# Design review: a minibinder against an SH3b domain-containing protein

The target is an SH3b domain-containing protein, and the site under review combines a short helical stretch with neighbouring strands, loops and the end of the chain.

Target sequence: MNRKLRRTLASAACALALAAGTLLGTAATAHADGHGSGWYGVWAANVNIRTGGEWCQIAPSVDRCPNVQAQVGAPRAVFVYCQVEGDQVVGGNPYWVWVATTDNTRGYMASYYLNNRTDWIDGLPLC

Starting minibinder, 64 residues: SSREFREAYRRLARIEETGEATEDDERFLRDFLEEFGDSTIRRQAVLRRLIRRWFARRRRRRSR

A model of the two together, with the target as the first chain:
């Protein structure tokens, strides 16, 4: 029902570029850019890294995850462990990610703020 | 599965917001507890704990 996947479709179309894709590994590299868990850049300033109780842990939102543990912003990166559909859509992106800062502070942030072209990150497991 | 988890989550979230559960809701949540009772997957364990807490609160209200 929530059809804000226009960016995802565009990314998939680009990833299917035939010119390079006729050789072996091209589809894998283009579609597996997330590498699962790993470091991702943050493009916005003052992005809150949030925690809360069980409802936050299951499907995060600002309301469910009231405790701000840290703020990160460009050009910093976060280590992303997994992704999940949140209770809140941010910037048209329904997903949130569980992350750690460079000083090992952990929490949720909206996936919208990651430097990544799609809402859903290929290869990144569900939380 | 992801689909079963999402459905159990949606039902419990709505019940928590409205205070009302249907017989179908209760059956679905009970089936979830039976299927995922021993799961070590973090999200399933957390949801299982929330569902068990809801049943415990519901039993108190019904016994009164």
């Amino acid at each position: 029902m929530n059809r804000k996947l226009r960016r995802t479709l565009a990314s998939a179309a680009c990833a299917l570029a035939l010119a390079a894709g006729t050789l072996l590994g091209t589809a894998a590299t283009a579609h597996a850019d997330g590498h699962g868990s790993g470091w991702y850049g943050v493009w916005a300033a003052n992005v809150n890294i949030r925690t809360g109780g069980e409802w936050c842990q299951i499907a995060p939102s600002v309301d469910r995850c009231p405790n701000v543990q840290a703020q990160v912003g460009a050009p910093r990166a976060v280590f992303v462990y997994c992704q999940v559909e949140g209770d809140q859509v941010v910037g048209g992106n329904p997903y949130w990610v569980w992350v750690a800062t460079t000083d090992n502070t952990r929490g949720y942030m909206a996936s919208y703020y990651l430097n990544n072209r799609t809402d859903w990150i290929d290869g990144l497991p569900l939380c | 599965s992801s689909r079963e988890f999402r459905e159990a989550y949606r039902r419990l979230a709505r019940i928590e917001e409205t205070g009302e559960a249907t017989e179908d809701d209760e059956r679905f949540l009970r089936d979830f507890l039976e299927e995922f009772g021993d799961s070590t997957i973090r999200r399933q364990a957390v949801l299982r704990r929330l569902i068990r807490r809801w049943f415990a609160r519901r039993r108190r209200r019904r016994s009164r």

The target's helical stretch presents hydrophobic W55 and I58 beside polar E54 and Q57. The site also includes target R64, E85 and D87, all charged, along with W98 and the terminal pair L126 and C127. In the starting design, binder helix 1 lays F5, Y9, L12 and E16 across the hydrophobic patch, while helix 3 adds V46, L47 and L50 and pairs R49 and R53 with target E54.

Nothing here has been tested at the bench, so all structures and effects on binding are computed predictions. Each variant is made from, and compared with, the parent sequence, meaning the best design up to that point.

## 1. A13H

A13H, in helix 1, is predicted to diminish binding sharply. The alanine only grazes target W55 and R64, and with histidine the binder cannot be placed reliably. Crowding in this starting interface is a possible cause.

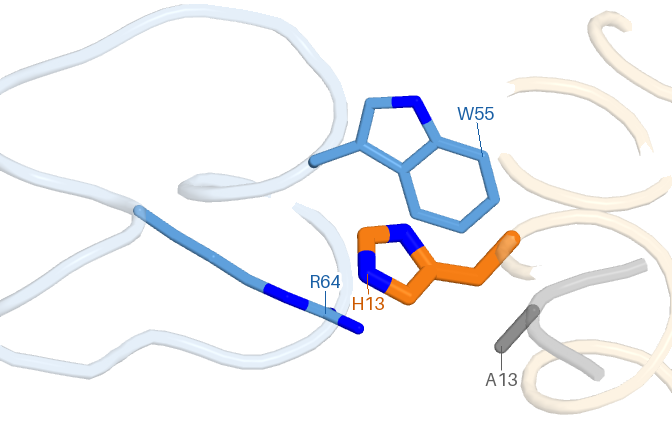
A13H beside target W55 and R64, with the old side chain in gray, the new one in orange and target residues in blue. The close-ups each come from a single predicted structure, whose polar contacts are dashed; the text counts only contacts that most of the models share.

## 2. E16I

Changing E16 to isoleucine, further along helix 1, diminishes predicted binding. The glutamate rests against target W55, whereas the variant has no dependable bound arrangement. Extra hydrophobicity beside the tryptophan does not appear to be enough.

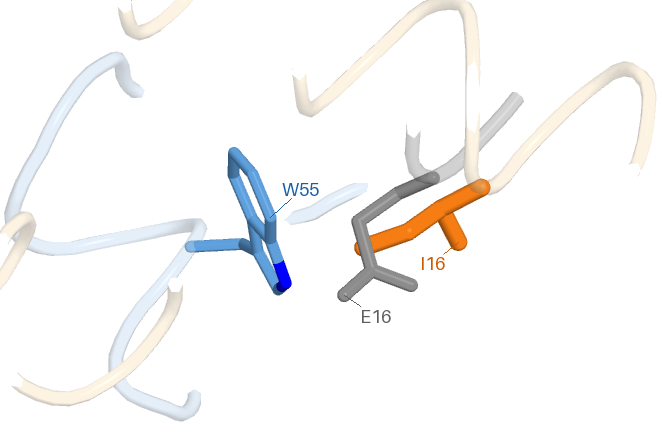
E16I next to target W55.

## 3. A13I

With A13I, binding is predicted to diminish, though less than with histidine. Alanine's light touch on target W55 and R64 again gives way to an uncertain placement. The two results suggest that this parent sequence has little room at position 13.

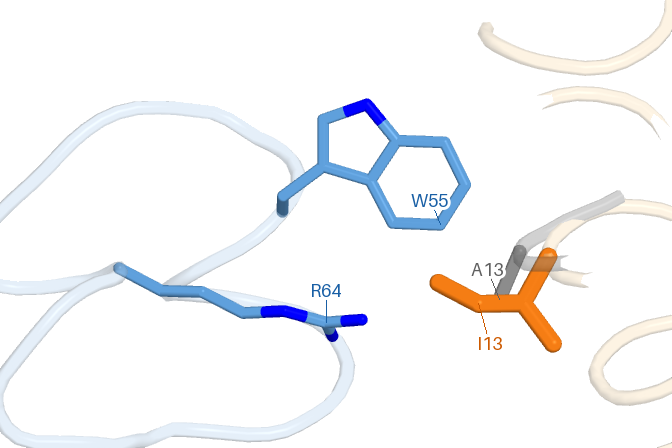
A13I with target W55 and R64.

## 4. Y9E and I41L

Y9E in helix 1 and I41L in a loop are together predicted to boost binding, and both enter the parent sequence. The tyrosine lies against target W55, I58, A59 and R64 and hydrogen-bonds to R64 and D87. Glutamate keeps the W55 and I58 contacts and forms a salt bridge with R64, which may offset its closeness to the negatively charged D87.

Neither residue at binder position 41 makes a lasting contact here. Elsewhere, binder R43 gains a hydrogen bond to the target I58 backbone, and binder E16 leaves target W55. The new salt bridge is a plausible explanation, but the two changes are not tested separately.

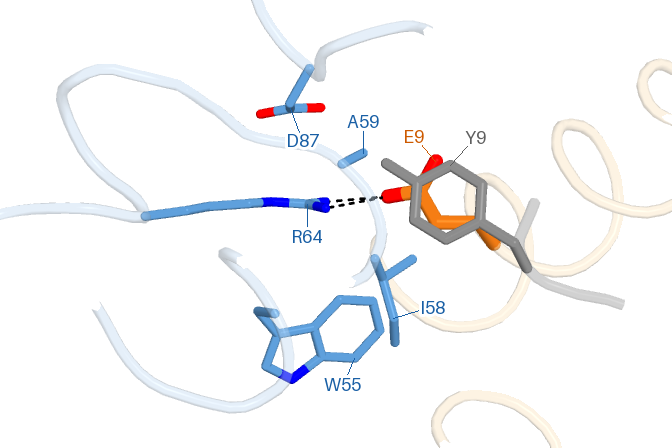
Y9E among target W55, I58, A59, R64 and D87.

## 5. R49Y

In helix 3, R49Y is predicted to diminish binding. Arginine forms a salt bridge with target E54, which the uncharged tyrosine hardly reaches. Binder R53 also loses its bridge to E54, and binder L50 loses contact with target I58, suggesting that the charge pair helps seat this part of the helix.

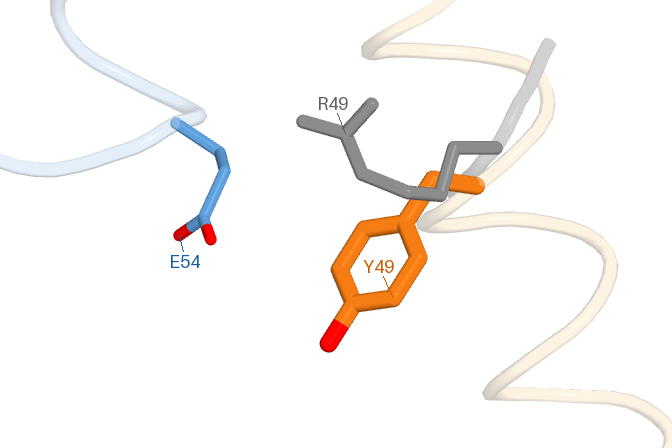
R49Y beside target E54.

## 6. V46A

V46A, also in helix 3, boosts predicted binding and is carried forward. Valine touches target E54 and I58, while alanine touches E54 and Q57. Binder E16 returns to target W55 with an added hydrogen bond, and binder L41 reaches target L126. In exchange, binder A13 loses its packing against target W55, and binder R43 loses its bond to the target I58 backbone and its packing against C127. The smaller side chain may let the binder settle differently.

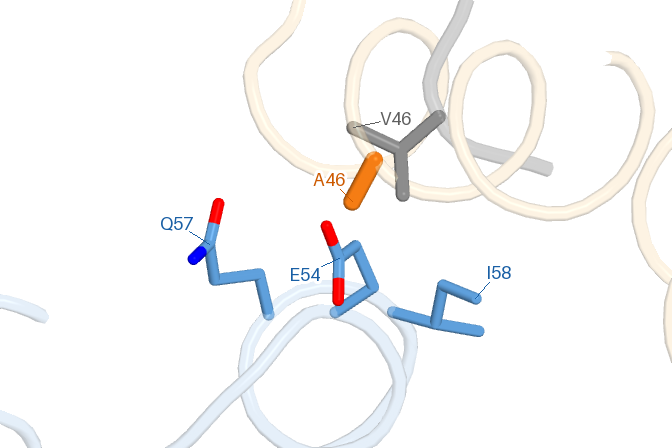
V46A with target E54, Q57 and I58.

## 7. R42P and A45V

The helix 3 pair R42P and A45V is predicted to diminish binding. R42 lies against target W98 and C127 and shares a backbone hydrogen bond with C127. Proline, which has no backbone NH to donate, keeps none of these contacts, and position 45 has no steady contact before or after. The gains and losses that V46A brings elsewhere are also reversed. Proline is the likelier cause, although valine may contribute.

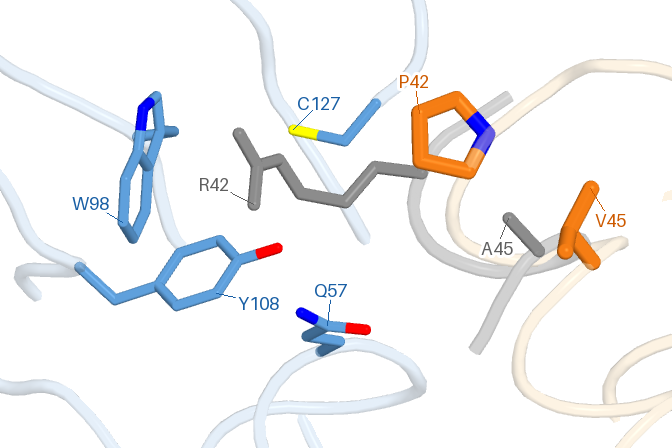
R42P and A45V near target Q57, W98, Y108 and C127.

## 8. L12P

Predicted binding diminishes greatly with L12P. The leucine sits against target W55, and the variant yields no trustworthy complex. Proline probably both removes that hydrophobic contact and disturbs helix 1.

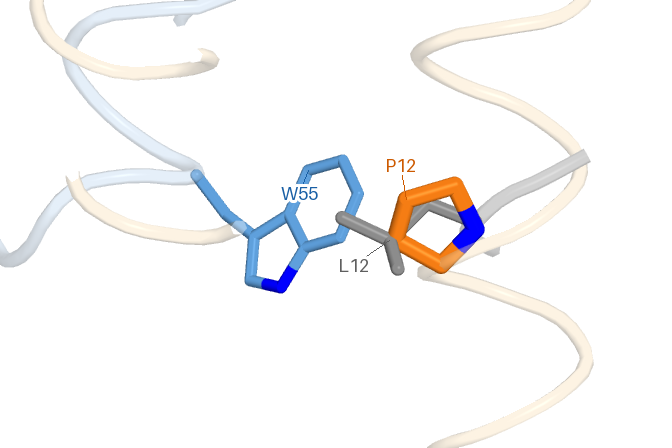
L12P next to target W55.

## 9. R42M

R42M is predicted to boost binding, so it joins the parent sequence. Methionine retains arginine's contacts with target W98 and C127, including the backbone hydrogen bond, and binder R43 now touches target L126. A flexible, uncharged side chain may suit this hydrophobic corner better, provided that the backbone bond survives.

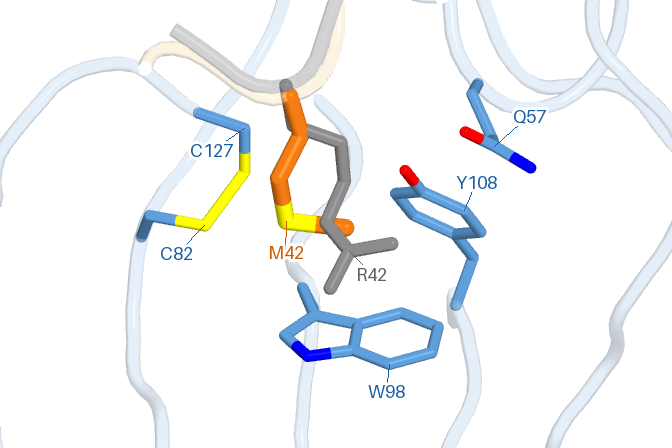
R42M among target Q57, C82, W98, Y108 and C127.

## 10. E16K and L41I

Combining E16K with L41I diminishes predicted binding. Lysine still leans on target W55 but lacks glutamate's hydrogen bond, and binder E9 loses contact with that tryptophan. In the loop, leucine contacts target L126 and C127, whereas isoleucine only brushes C127. Either change could be responsible.

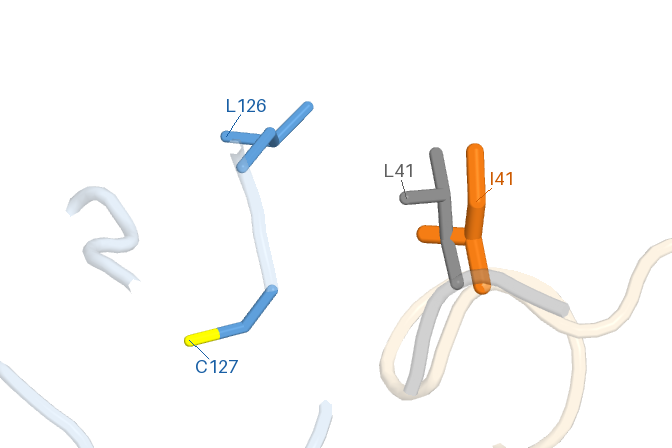
L41I beside target L126 and C127.

## 11. R43M and A46E

Together, R43M and A46E are predicted to diminish binding severely. In the parent sequence, R43 touches target I58 and L126 and bonds through its backbone to C127, while A46 sits against target E54 and Q57. The variant cannot be positioned with confidence. Glutamate could bring both excess bulk and repulsion from E54, but its effect is not isolated.

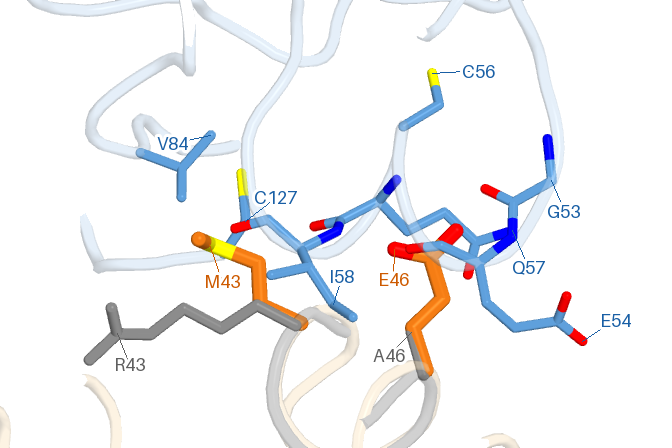
R43M and A46E laid onto the earlier design's pose, near target E54, Q57, I58, V84 and C127.

## 12. L50H

L50H, in helix 3, strongly diminishes predicted binding. Leucine fits against target E54, W55 and I58. Histidine hydrogen-bonds to E54 and W55 but keeps close packing only with W55, and binder A46 loses target E54. The new polar bonds seem a poor substitute for covering the hydrophobic patch.

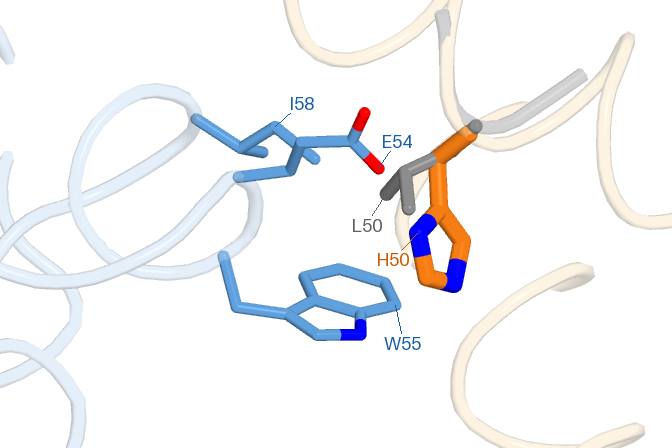
L50H with target E54, W55 and I58.

## 13. L41A

The loop change L41A is predicted to diminish binding by a wide margin. Leucine spans target L126 and C127, while alanine scarcely reaches C127, and binder L50 also parts from target I58. The loop appears to need a side chain long enough to hold the target's terminus.

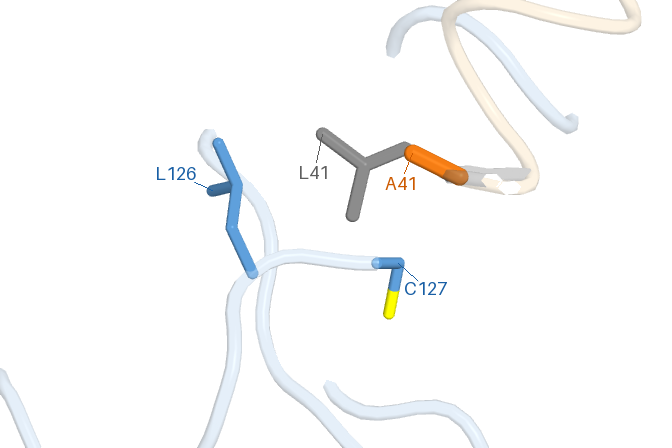
L41A beside target L126 and C127.

## 14. E16Y

With E16Y, predicted binding diminishes. Tyrosine keeps contact with target W55 but loses the hydrogen bond, and binder E9 slips off that tryptophan, as in the lysine variant. Glutamate's ability to accept a bond from the indole NH may matter in this parent sequence.

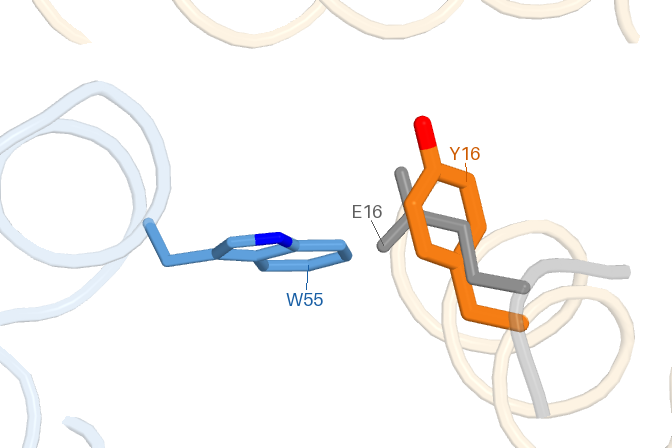
E16Y next to target W55.

## 15. A13H

On the current parent sequence, A13H leaves predicted binding about the same and is not kept. Histidine rests against target W55, which alanine only skims, but binder L50 loses target I58. The contrast with variant 1 suggests that the intervening changes make room here, though which of them does so is unknown.

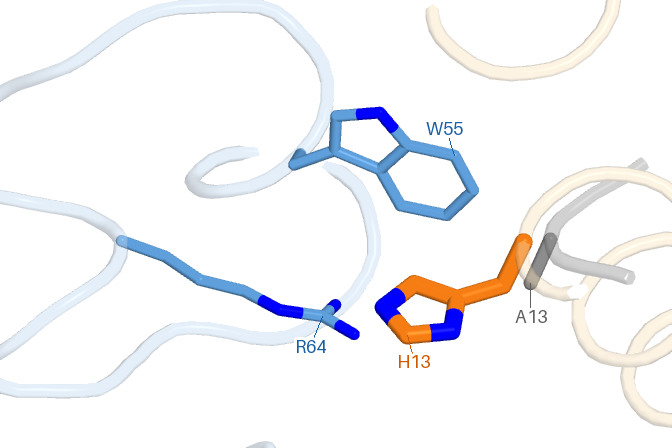
A13H with target W55 and R64.

## 16. R43S

R43S, near the start of helix 3, is predicted to boost binding and is adopted. Serine gives up arginine's contacts with target I58 and L126 but preserves the backbone bond to C127. Binder R6 gains hydrogen bonds to the backbones of target I58 and E85, and binder A46 reaches I58, while binder E9 and E16 lose their hold on target W55. Removing the long side chain may allow a better overall fit.

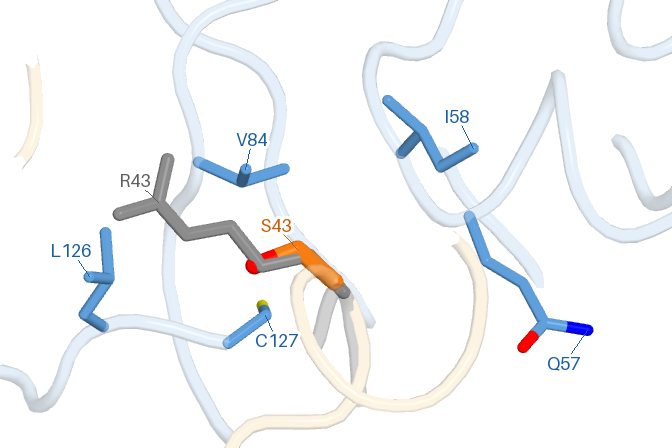
R43S among target Q57, I58, V84, L126 and C127.

## 17. A13H

Applied after R43S, A13H makes no appreciable difference to predicted binding, and alanine stays. Both side chains lie against target W55, so the larger ring seems to add little.

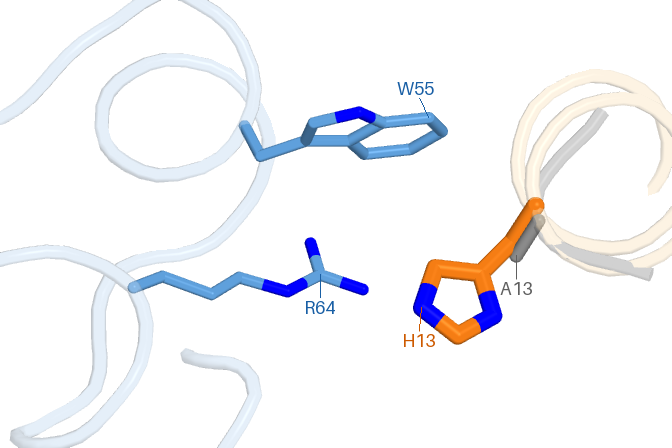
A13H near target W55 and R64.

## The resulting design

The best design is variant 16, which carries Y9E, I41L, R42M, R43S and V46A. It is predicted to bind far better than the starting design, and its interface is modelled with confidence.

Final sequence: SSREFREAERRLARIEETGEATEDDERFLRDFLEEFGDSTLMSQAALRRLIRRWFARRRRRRSR

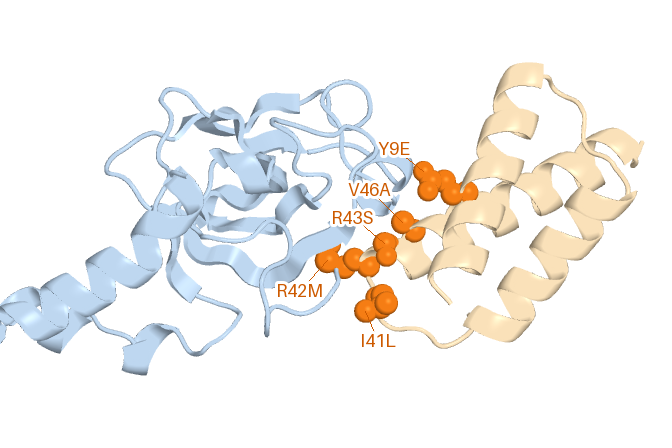
The whole final complex, with the target in pale blue, the binder in pale orange and side chains that differ from the start as orange spheres.

## What this target wants from a binder

The predictions favor hydrophobic cover for target W55 and I58, supplied by binder F5, L12, L47 and L50, with charge pairs around it. Binder R49 and R53 meet target E54, binder E9 meets target R64, and binder R6 meets target E85. The roles of binder F5, R6, L47 and R53 rest on modelled contacts alone, since no variant changes them.

At the target's terminus, the favored arrangement is binder L41 against target L126 and C127, binder M42 against target W98, and backbone hydrogen bonds from binder positions 42 and 43 to C127. Small residues fare best among those tried at binder positions 43 and 46. Alanine suffices at 13, where tolerance of bulk depends on the rest of the sequence. Glutamate remains the preferred choice at 16, although it has no steady contact in the final complex.

The predictions argue against proline at binder position 12, histidine at 50, a short side chain at 41 and loss of the positive charge at 49. Proline at 42 and glutamate at 46 also look unfavorable, though each is seen only alongside another change.